Researcher: How does a small protein grip a surface that mixes acidic loops with exposed hydrophobic side chains, given that covering a charge means stripping away its water? That is the problem this site on a bacterial argininosuccinate synthase poses for a 94-residue helical minibinder.

The target sequence is: MSSPTSLTAKIARARRILRDMQSVIVAFSGGIDSSLVLKLAHDELGSQAVGITAVSPTFPASELDVARQTATEIGASHRIVTTDQLDIPEFIRNDAARCYHCKTDLYSLLRALREQHATHYIVDGTNTDDLGDDRPGLKAAREWGVRSPLLEAEFSKADIREAARELGLSNWNKPAAACLSSRVPRGITITRSILSRIERAEAALAREGFRHYRVRDHEDMARIELGADELARCLEGGRRERVAAALKQLGYQFITLDLEGYRQGGVSLPPGRSD

The starting binder is: GRPLSARELEEIRRDFERLMELAPRYFTPDSLEILRRQYERFMRRDDDESATRFYFALIYFYERYKKRAREKGPDPELDRLFRRILARLRRRLR

Structure prediction before any mutation:
């Protein structure tokens, strides 16, 4: 049924779902989805809602700043825990189950923390647009009993963006950051040095003002993906030369621009594409 | 929570150093460096934030230790060191 269910009604349903949970740990990354969950959970539960950010080598340092700022803006309780997926052999193999192992590590930690604090539920920011082909991270969430209030209230990604804007979240228009491990081709072992290089390469793009980007690490080649509306700008104002120089300083021999770009929001990558 | 006394911090220091001698059986050096950085921040600052971060990091490593101990065999001294430091941090944070 194509429901004309208003955003107001979806928000009310998510608030009711969270209120009925009585106390929650929010798996909080500082991205818009988890920020909306944290906002709604804080509104309904006050001090019984806590956002927990797991920081690891796969988590960009700039994203921690966003998470701290967002939690402060919401007024929510926020805790940071340091993790390390690089100590998980199954994760660094970087096969199809990579995200499953990453999420399993996260949720086992959050369950241990939930038991320490006598909290009723762990919640994440999963939405209806995350339901697609086999998603290993969603499988892990279900196995650990993680609840997804936005999914349960039938929020799409567009609904989340509009709700975040209406509720005054400053990051409502922020692009998804995603785990740095996604920039490593499947079958290539994930290492600290590779993740650090990717992070620094993406920082160079951010310094040039780009908003939607990924640097895919192909060992001696960097494959730059930019939002379609930003492709031409890369070639202007000396940016091409500055970006190429920065990435060569990081050890890439070939600096390339992906002509198909990076798709975000309403234009998703085709099913079955690796990374 | 209240800052720990110099004596209490020294007890944590001794326990943590011994923990780091035993932990390589279960963890890589790079992973242990992550734990060491949280410990050093806490020992320098002993504020609520650094204590919480060290406490949560220890919980993370202790959960992994327990899982790996089922496969590699337990180390009762390492188990006791984890639990003792965690107990001290729990009291600090109350």
């Amino acid at each position: 049924m194509s429901s004309p269910t208003s955003l107001t009604a979806k928000i009310a349903r998510a608030r009711r779902i969270l209120r009925d949970m009585q106390s929650v740990i929010v798996a909080f990354s500082g991205g818009i989805d988890s920020s909306l969950v944290l906002k709604l959970a804080h509104d309904e539960l006050g001090s019984q809602a806590v956002g927990i950010t797991a920081v690891s080598p796969t988590f960009p340092a700039s994203e921690l700043d966003v998470a701290r700022q967002t939690a402060t803006e919401i007024g929510a309780s926020h805790r940071i825990v340091t993790t390390d997926q690089l100590d998980i052999p199954e994760f660094i193999r970087n096969d199809a189950a990579r995200c499953y192992h990453c999420k399993t590590d996260l949720y086992s930690l959050l369950r241990a923390l939930r038991e320490q604090h006598a909290t009723h539920y762990i919640v994440d920011g999963t939405n209806t647009d995350d339901l697609g082909d086999d998603r290993p991270g969603l499988k892990a969430a279900r196995e650990w009993g993680v609840r997804s209030p936005l999914l349960e209230a039938e929020f799409s990604k567009a609904d989340i963006r509009e709700a975040a804007r209406e509720l005054g979240l400053s990051n409502w228009n922020k692009p998804a950051a995603a785990c740095l491990s996604s920039r490593v081709p499947r079958g290539i072992t994930i290492t600290r040095s590779i993740l650090s290089r990717i992070e620094r390469a993406e920082a160079a793009l951010a310094r040039e003002g780009f908003r939607h980007y990924r640097v895919r690490d192909h060992e001696d080649m960097a494959r730059i993906e930019l939002g379609a509306d930003e492709l031409a700008r890369c070639l202007e104002g000396g940016r091409r030369e500055r970006v190429a120089a920065a990435l060569k300083q990081l050890g890439y021999q070939f600096i390339t621009l992906d002509l198909e770009g990076y798709r975000q929001g309403g234009v998703s990558l085709p099913p079955g594409r690796s990374d | 929570g209240r800052p720990l006394s110099a004596r209490e911090l020294e007890e944590i220091r001794r326990d943590f150093e011994r923990l780091m001698e035993l932990a390589p059986r279960y963890f890589t050096p790079d992973s242990l460096e992550i734990l060491r950085r949280q410990y050093e921040r806490f020992m320098r600052r002993d504020d609520d934030e650094s204590a919480t971060r060290f406490y949560f990091a220890l919980i993370y490593f202790y959960e992994r230790y327990k899982k790996r101990a089922r496969e590699k065999g337990p180390d009762p001294e390492l188990d006791r060191l984890f639990r003792r430091i965690l107990a001290r941090l729990r009291r600090r944070l109350r």

Modeller: All the structures and binding outcomes here come from a structure prediction model, and none from an experiment. The starting binder meets the target mainly through its second and third helices, which lie across a strand, the loop carrying Asp84 and Asp87, and the helix bearing Asp105, Leu113 and Gln116.

Researcher: What does Arg90Phe, in the binder's fourth helix, do?

Modeller: It scores below the starting design. Both arginine and phenylalanine only graze target Gln116, and binder Ser31 and Arg64 even gain hydrogen bonds to target Asp87, so the contacts do not explain the drop.

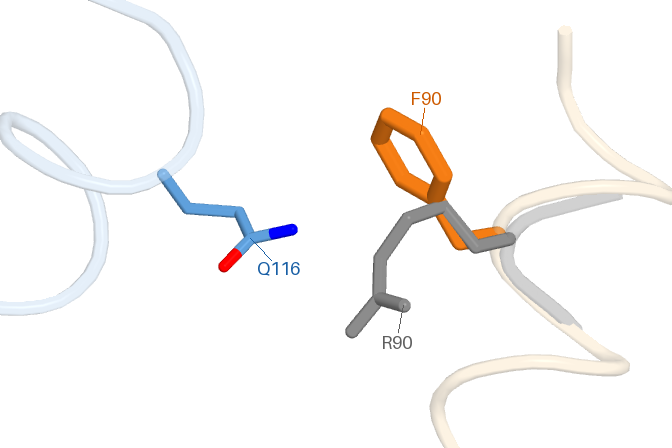
Arg90Phe beside target Gln116, with the old side chain in gray, the new one in orange and the target in blue. The close-ups each come from a single predicted structure, whose polar contacts are dashed; only those that persist from model to model count as bonds in the text.

Researcher: And Arg64Glu, in the third helix?

Modeller: That is predicted to impair binding severely. Binder Arg64 forms salt bridges with target Asp87 and Asp105, hydrogen-bonds to the backbone of Asp84 and rests against Ile88. With glutamate, the binder has no reliable placement, probably because a negative charge now faces two carboxylates.

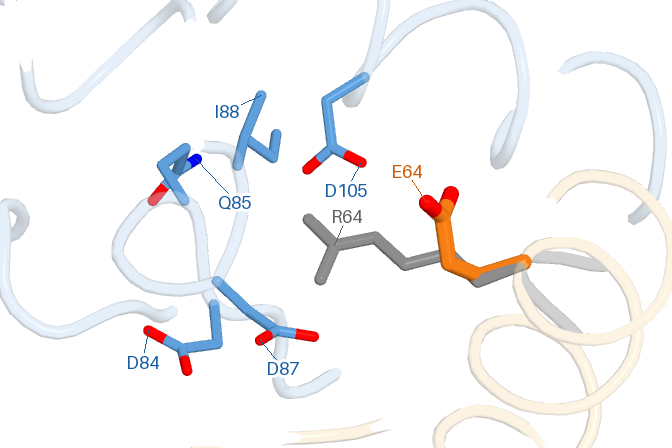
Arg64Glu, overlaid on the earlier design's pose, with target Asp84, Asp87, Ile88 and Asp105.

Researcher: How does Tyr60Arg fare, one turn back along that helix?

Modeller: It scores far below the start. Binder Tyr60 lies against target Thr83, Asp105 and Leu109, and hydrogen-bonds to Asp105 and the Asp84 backbone. The arginine variant cannot be positioned with confidence. Although its charge might suit the acids, a flexible chain seems a poor substitute for a flat ring with a precisely held hydroxyl.

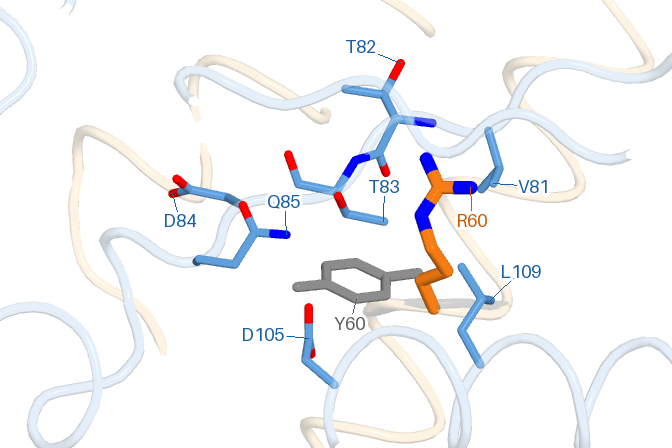
Tyr60Arg, superimposed on the earlier pose, with target Thr83, Asp84, Asp105 and Leu109.

Researcher: What about Arg68Pro, also in the binder's third helix?

Modeller: It is expected to hurt badly. Binder Arg68 holds target Asp87 through a salt bridge and a hydrogen bond to its backbone. Proline's side chain can supply neither and may also distort the helix. No dependable bound arrangement emerges.

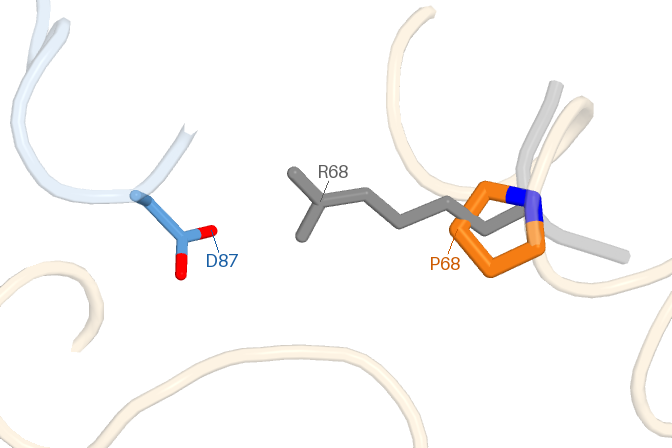
Arg68Pro, laid over the earlier pose, beside target Asp87.

Researcher: What happens with Ser31His, in the second helix?

Modeller: This variant scores far below the start. Binder Ser31 hydrogen-bonds to target Asp84 and nestles against Asp87. A bulky imidazole plausibly cannot fit where the small hydroxyl sits, though the variant's placement is too uncertain to show this.

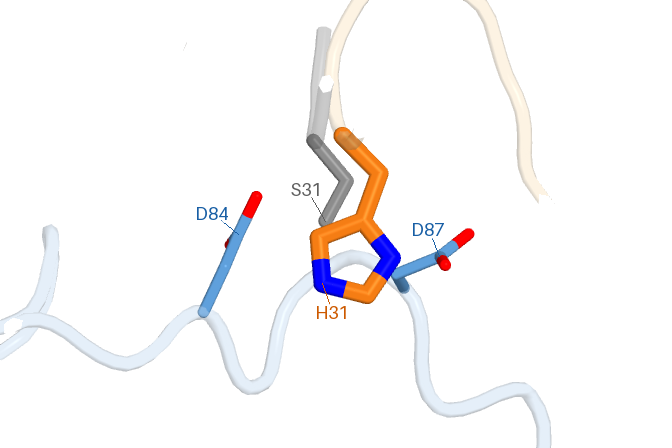
Ser31His with target Asp84 and Asp87.

Researcher: Back at binder position 64, what does the uncharged substitution Arg64Thr do?

Modeller: It is predicted to impair binding greatly, and again leaves the binding mode unsettled. Charge repulsion therefore cannot be the whole story here. Threonine and glutamate both remove the long, positive side chain that spans target Asp87 and Asp105, which is the likely shared cause.

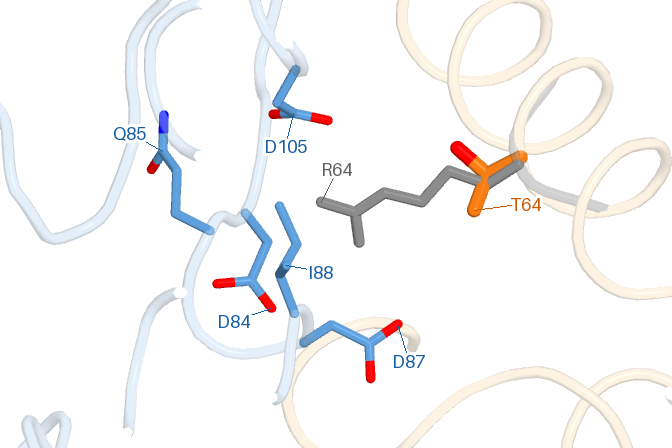
Arg64Thr, overlaid on the earlier pose, with target Asp84, Asp87, Ile88 and Asp105.

Researcher: And Tyr60Glu?

Modeller: It scores far below the start, with no trustworthy complex. Glutamate would bring an acid close to target Asp105. Since both charges fare poorly here, the simpler inference is that tyrosine's ring packing and hydrogen bonds are hard to replace.

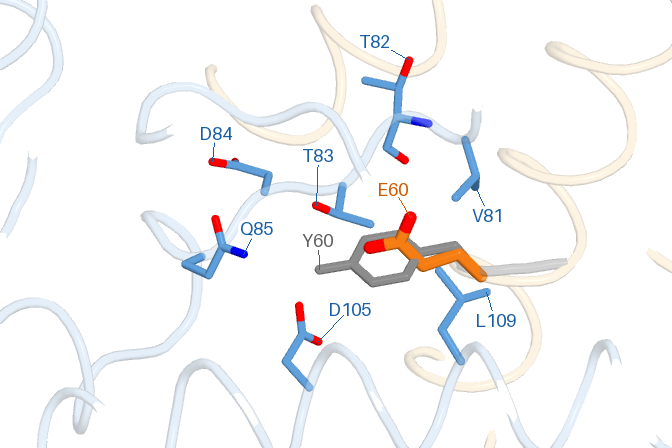
Tyr60Glu, superimposed on the earlier pose, with target Thr83, Asp84, Asp105 and Leu109.

Researcher: How does the binder respond to Arg68Asn?

Modeller: The mutation is expected to hurt a great deal, and the binder's position becomes uncertain. Asparagine can hydrogen-bond and lacks proline's backbone constraint, but it is short and neutral. Both variants thus suggest that reaching target Asp87 with a positive charge matters. The start remains the running best.

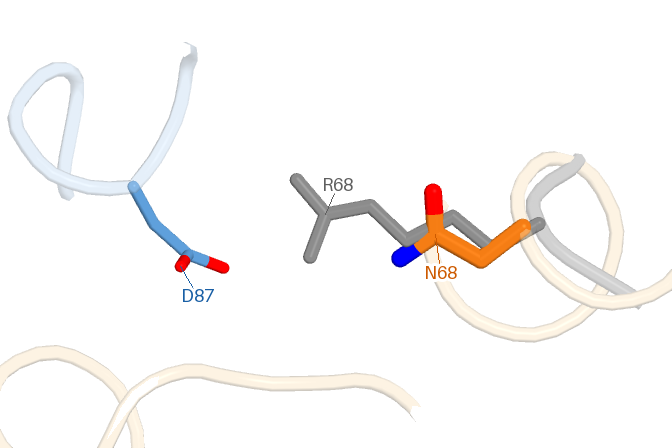
Arg68Asn, laid over the earlier pose, beside target Asp87.

Researcher: What does Tyr55Leu do, in the third helix?

Modeller: It is predicted to improve binding and becomes the running best. Tyrosine hydrogen-bonds to target Gln116, whereas leucine hardly reaches it. Elsewhere, however, binder Phe56 now meets target His117, binder Arg90 settles against Gln116, and binder Arg64 gains a hydrogen bond to the Asp87 backbone. The smaller, helix-friendly leucine may let the surrounding side chains seat better.

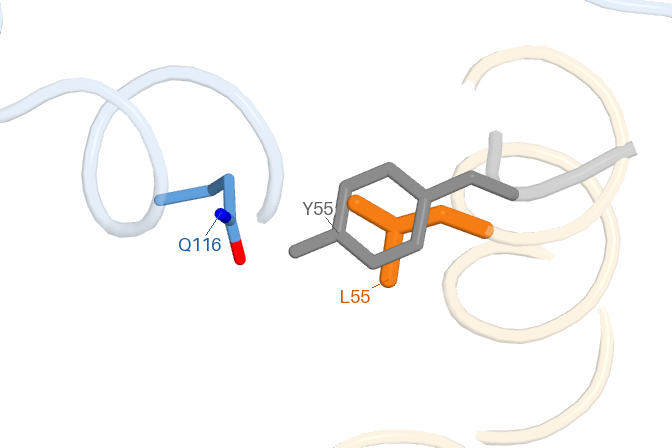
Tyr55Leu beside target Gln116.

Researcher: With Leu55 carried forward, what about Arg90Glu?

Modeller: That scores far below the running best. In this background, binder Arg90 both touches target Gln116 and hydrogen-bonds to it, while the glutamate variant has no convincing placement. Shortening the side chain, reversing its charge and removing its hydrogen-bond donors could all contribute.

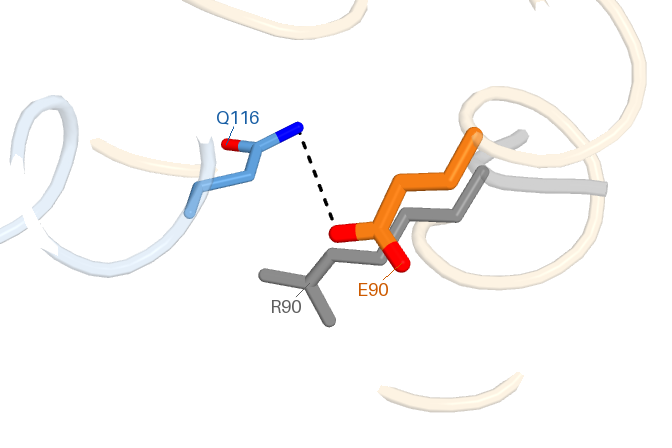
Arg90Glu beside target Gln116.

Researcher: And Ile34Leu, in the second helix?

Modeller: It scores above the running best and is kept. Both isomers lie against target Thr82 and Asp84, but with leucine, binder Gln38 recovers a hydrogen bond to Thr82 that the starting design also has. Moving the branch away from the backbone probably suits the helix and adjusts the local fit.

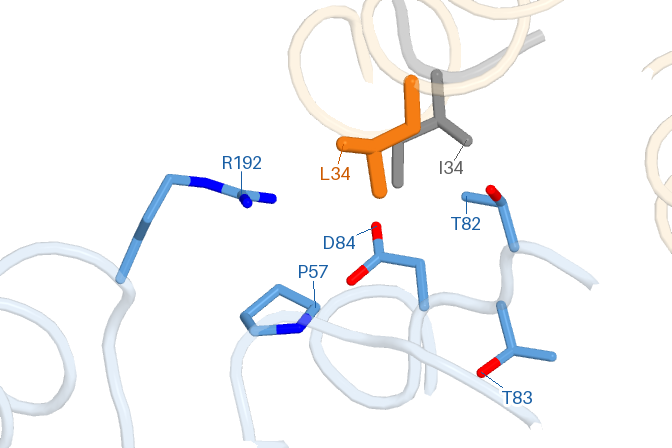
Ile34Leu with target Pro57, Thr82, Asp84 and Arg192.

Researcher: On top of Leu55 and Leu34, how does Phe56Tyr fare in the third helix?

Modeller: It is expected to help, and joins the running best. The ring keeps its contacts with target Arg79, Val81, Leu113 and His117, and tyrosine adds a hydrogen bond to His117. The gain likely comes from engaging a polar partner at the edge of a hydrophobic patch without sacrificing packing.

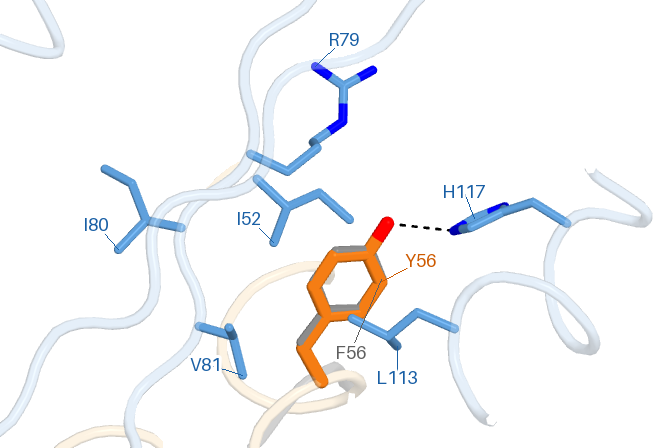
Phe56Tyr with target Arg79, Val81, Leu113 and His117.

Researcher: What does Arg90Tyr do in that background?

Modeller: It is predicted to impair binding sharply. Tyrosine still leans on target Gln116, but arginine's hydrogen bond is gone. That may be only part of the reason, since phenylalanine also scores lower in a background without the bond. All three replacements remove a positive charge, which may matter in ways the contacts do not show.

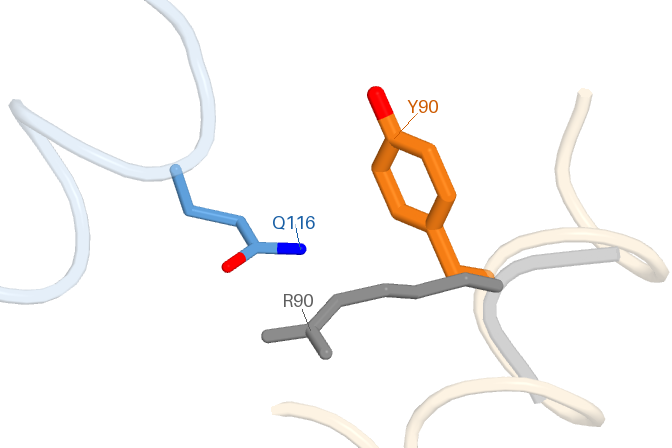
Arg90Tyr beside target Gln116.

Researcher: What about Glu17Arg, in the first helix?

Modeller: It scores about level with the running best and is not carried forward. Neither side chain makes a lasting contact with the target, which presumably explains why even a charge reversal matters so little.

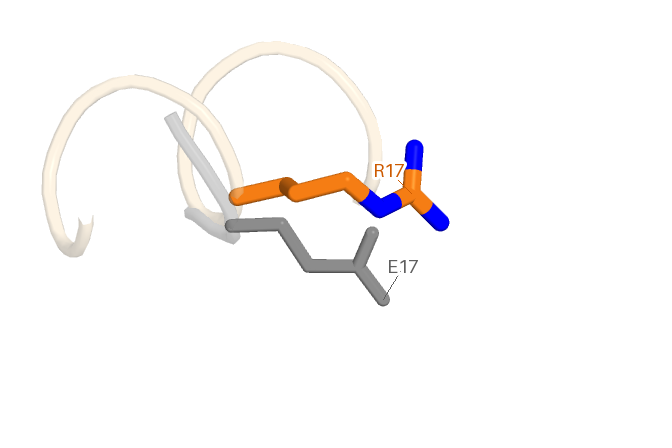
Glu17Arg, with no target residue near enough to be drawn.

Researcher: And Leu34Tyr?

Modeller: This variant scores far below the running best. Tyrosine touches target Thr82 and hydrogen-bonds to it, but gives up leucine's contact with Asp84. Binder Gln38 loses its bond to Thr82, binder Glu49 its salt bridge with target Arg68, and binder Arg53 its contact with target Ile80. Binder Ser31 and Arg68 gain contacts with target Asp87, apparently too little to compensate. The large ring probably shifts the binder away from the target's strand.

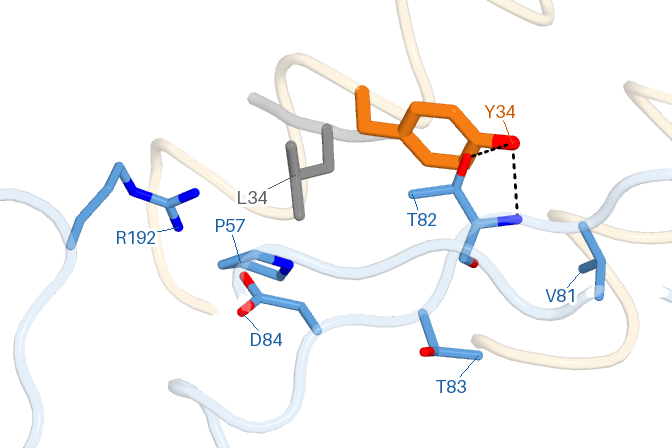
Leu34Tyr with target Pro57, Val81, Thr82, Asp84 and Arg192.

Researcher: Which design is best overall?

Modeller: The one combining Tyr55Leu, Ile34Leu and Phe56Tyr. It scores far above the start, and its interface is predicted with confidence.

Its sequence is: GRPLSARELEEIRRDFERLMELAPRYFTPDSLELLRRQYERFMRRDDDESATRFLYALIYFYERYKKRAREKGPDPELDRLFRRILARLRRRLR

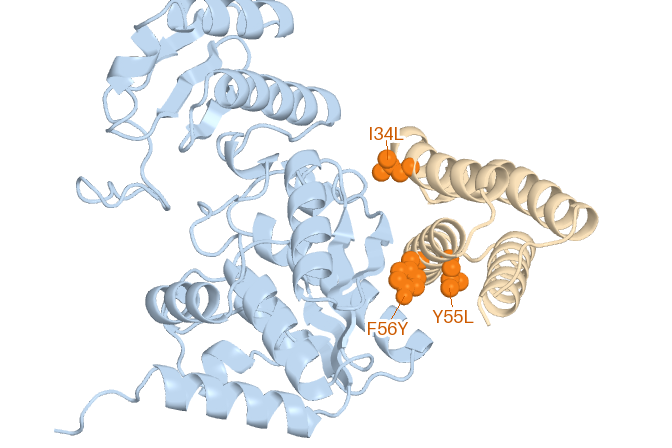
The whole final complex, with the target in pale blue, the binder in pale orange and the changed side chains Leu34, Leu55 and Tyr56 as orange spheres.

Researcher: So what does this target want from a binder?

Modeller: The predictions favor long, positive side chains facing its acids: binder Arg64 between target Asp87 and Asp105, and binder Arg68 on Asp87. They favor tyrosine at binder positions 56 and 60, where a ring covers hydrophobic surface and a hydroxyl finds a polar partner. Near target Thr82 and Asp84, they prefer a small serine at binder position 31 and a medium aliphatic leucine at 34. Near target Gln116, they prefer leucine at binder position 55 with arginine at 90.

They disfavor replacing those three arginines, putting a charge at 60, or placing bulky rings at 31 and 34. A hydrogen bond is best judged together with its surroundings: the one from Tyr56 preserves the existing packing and is expected to help, while tyrosines at 34 and 55 each make one and still score below leucine.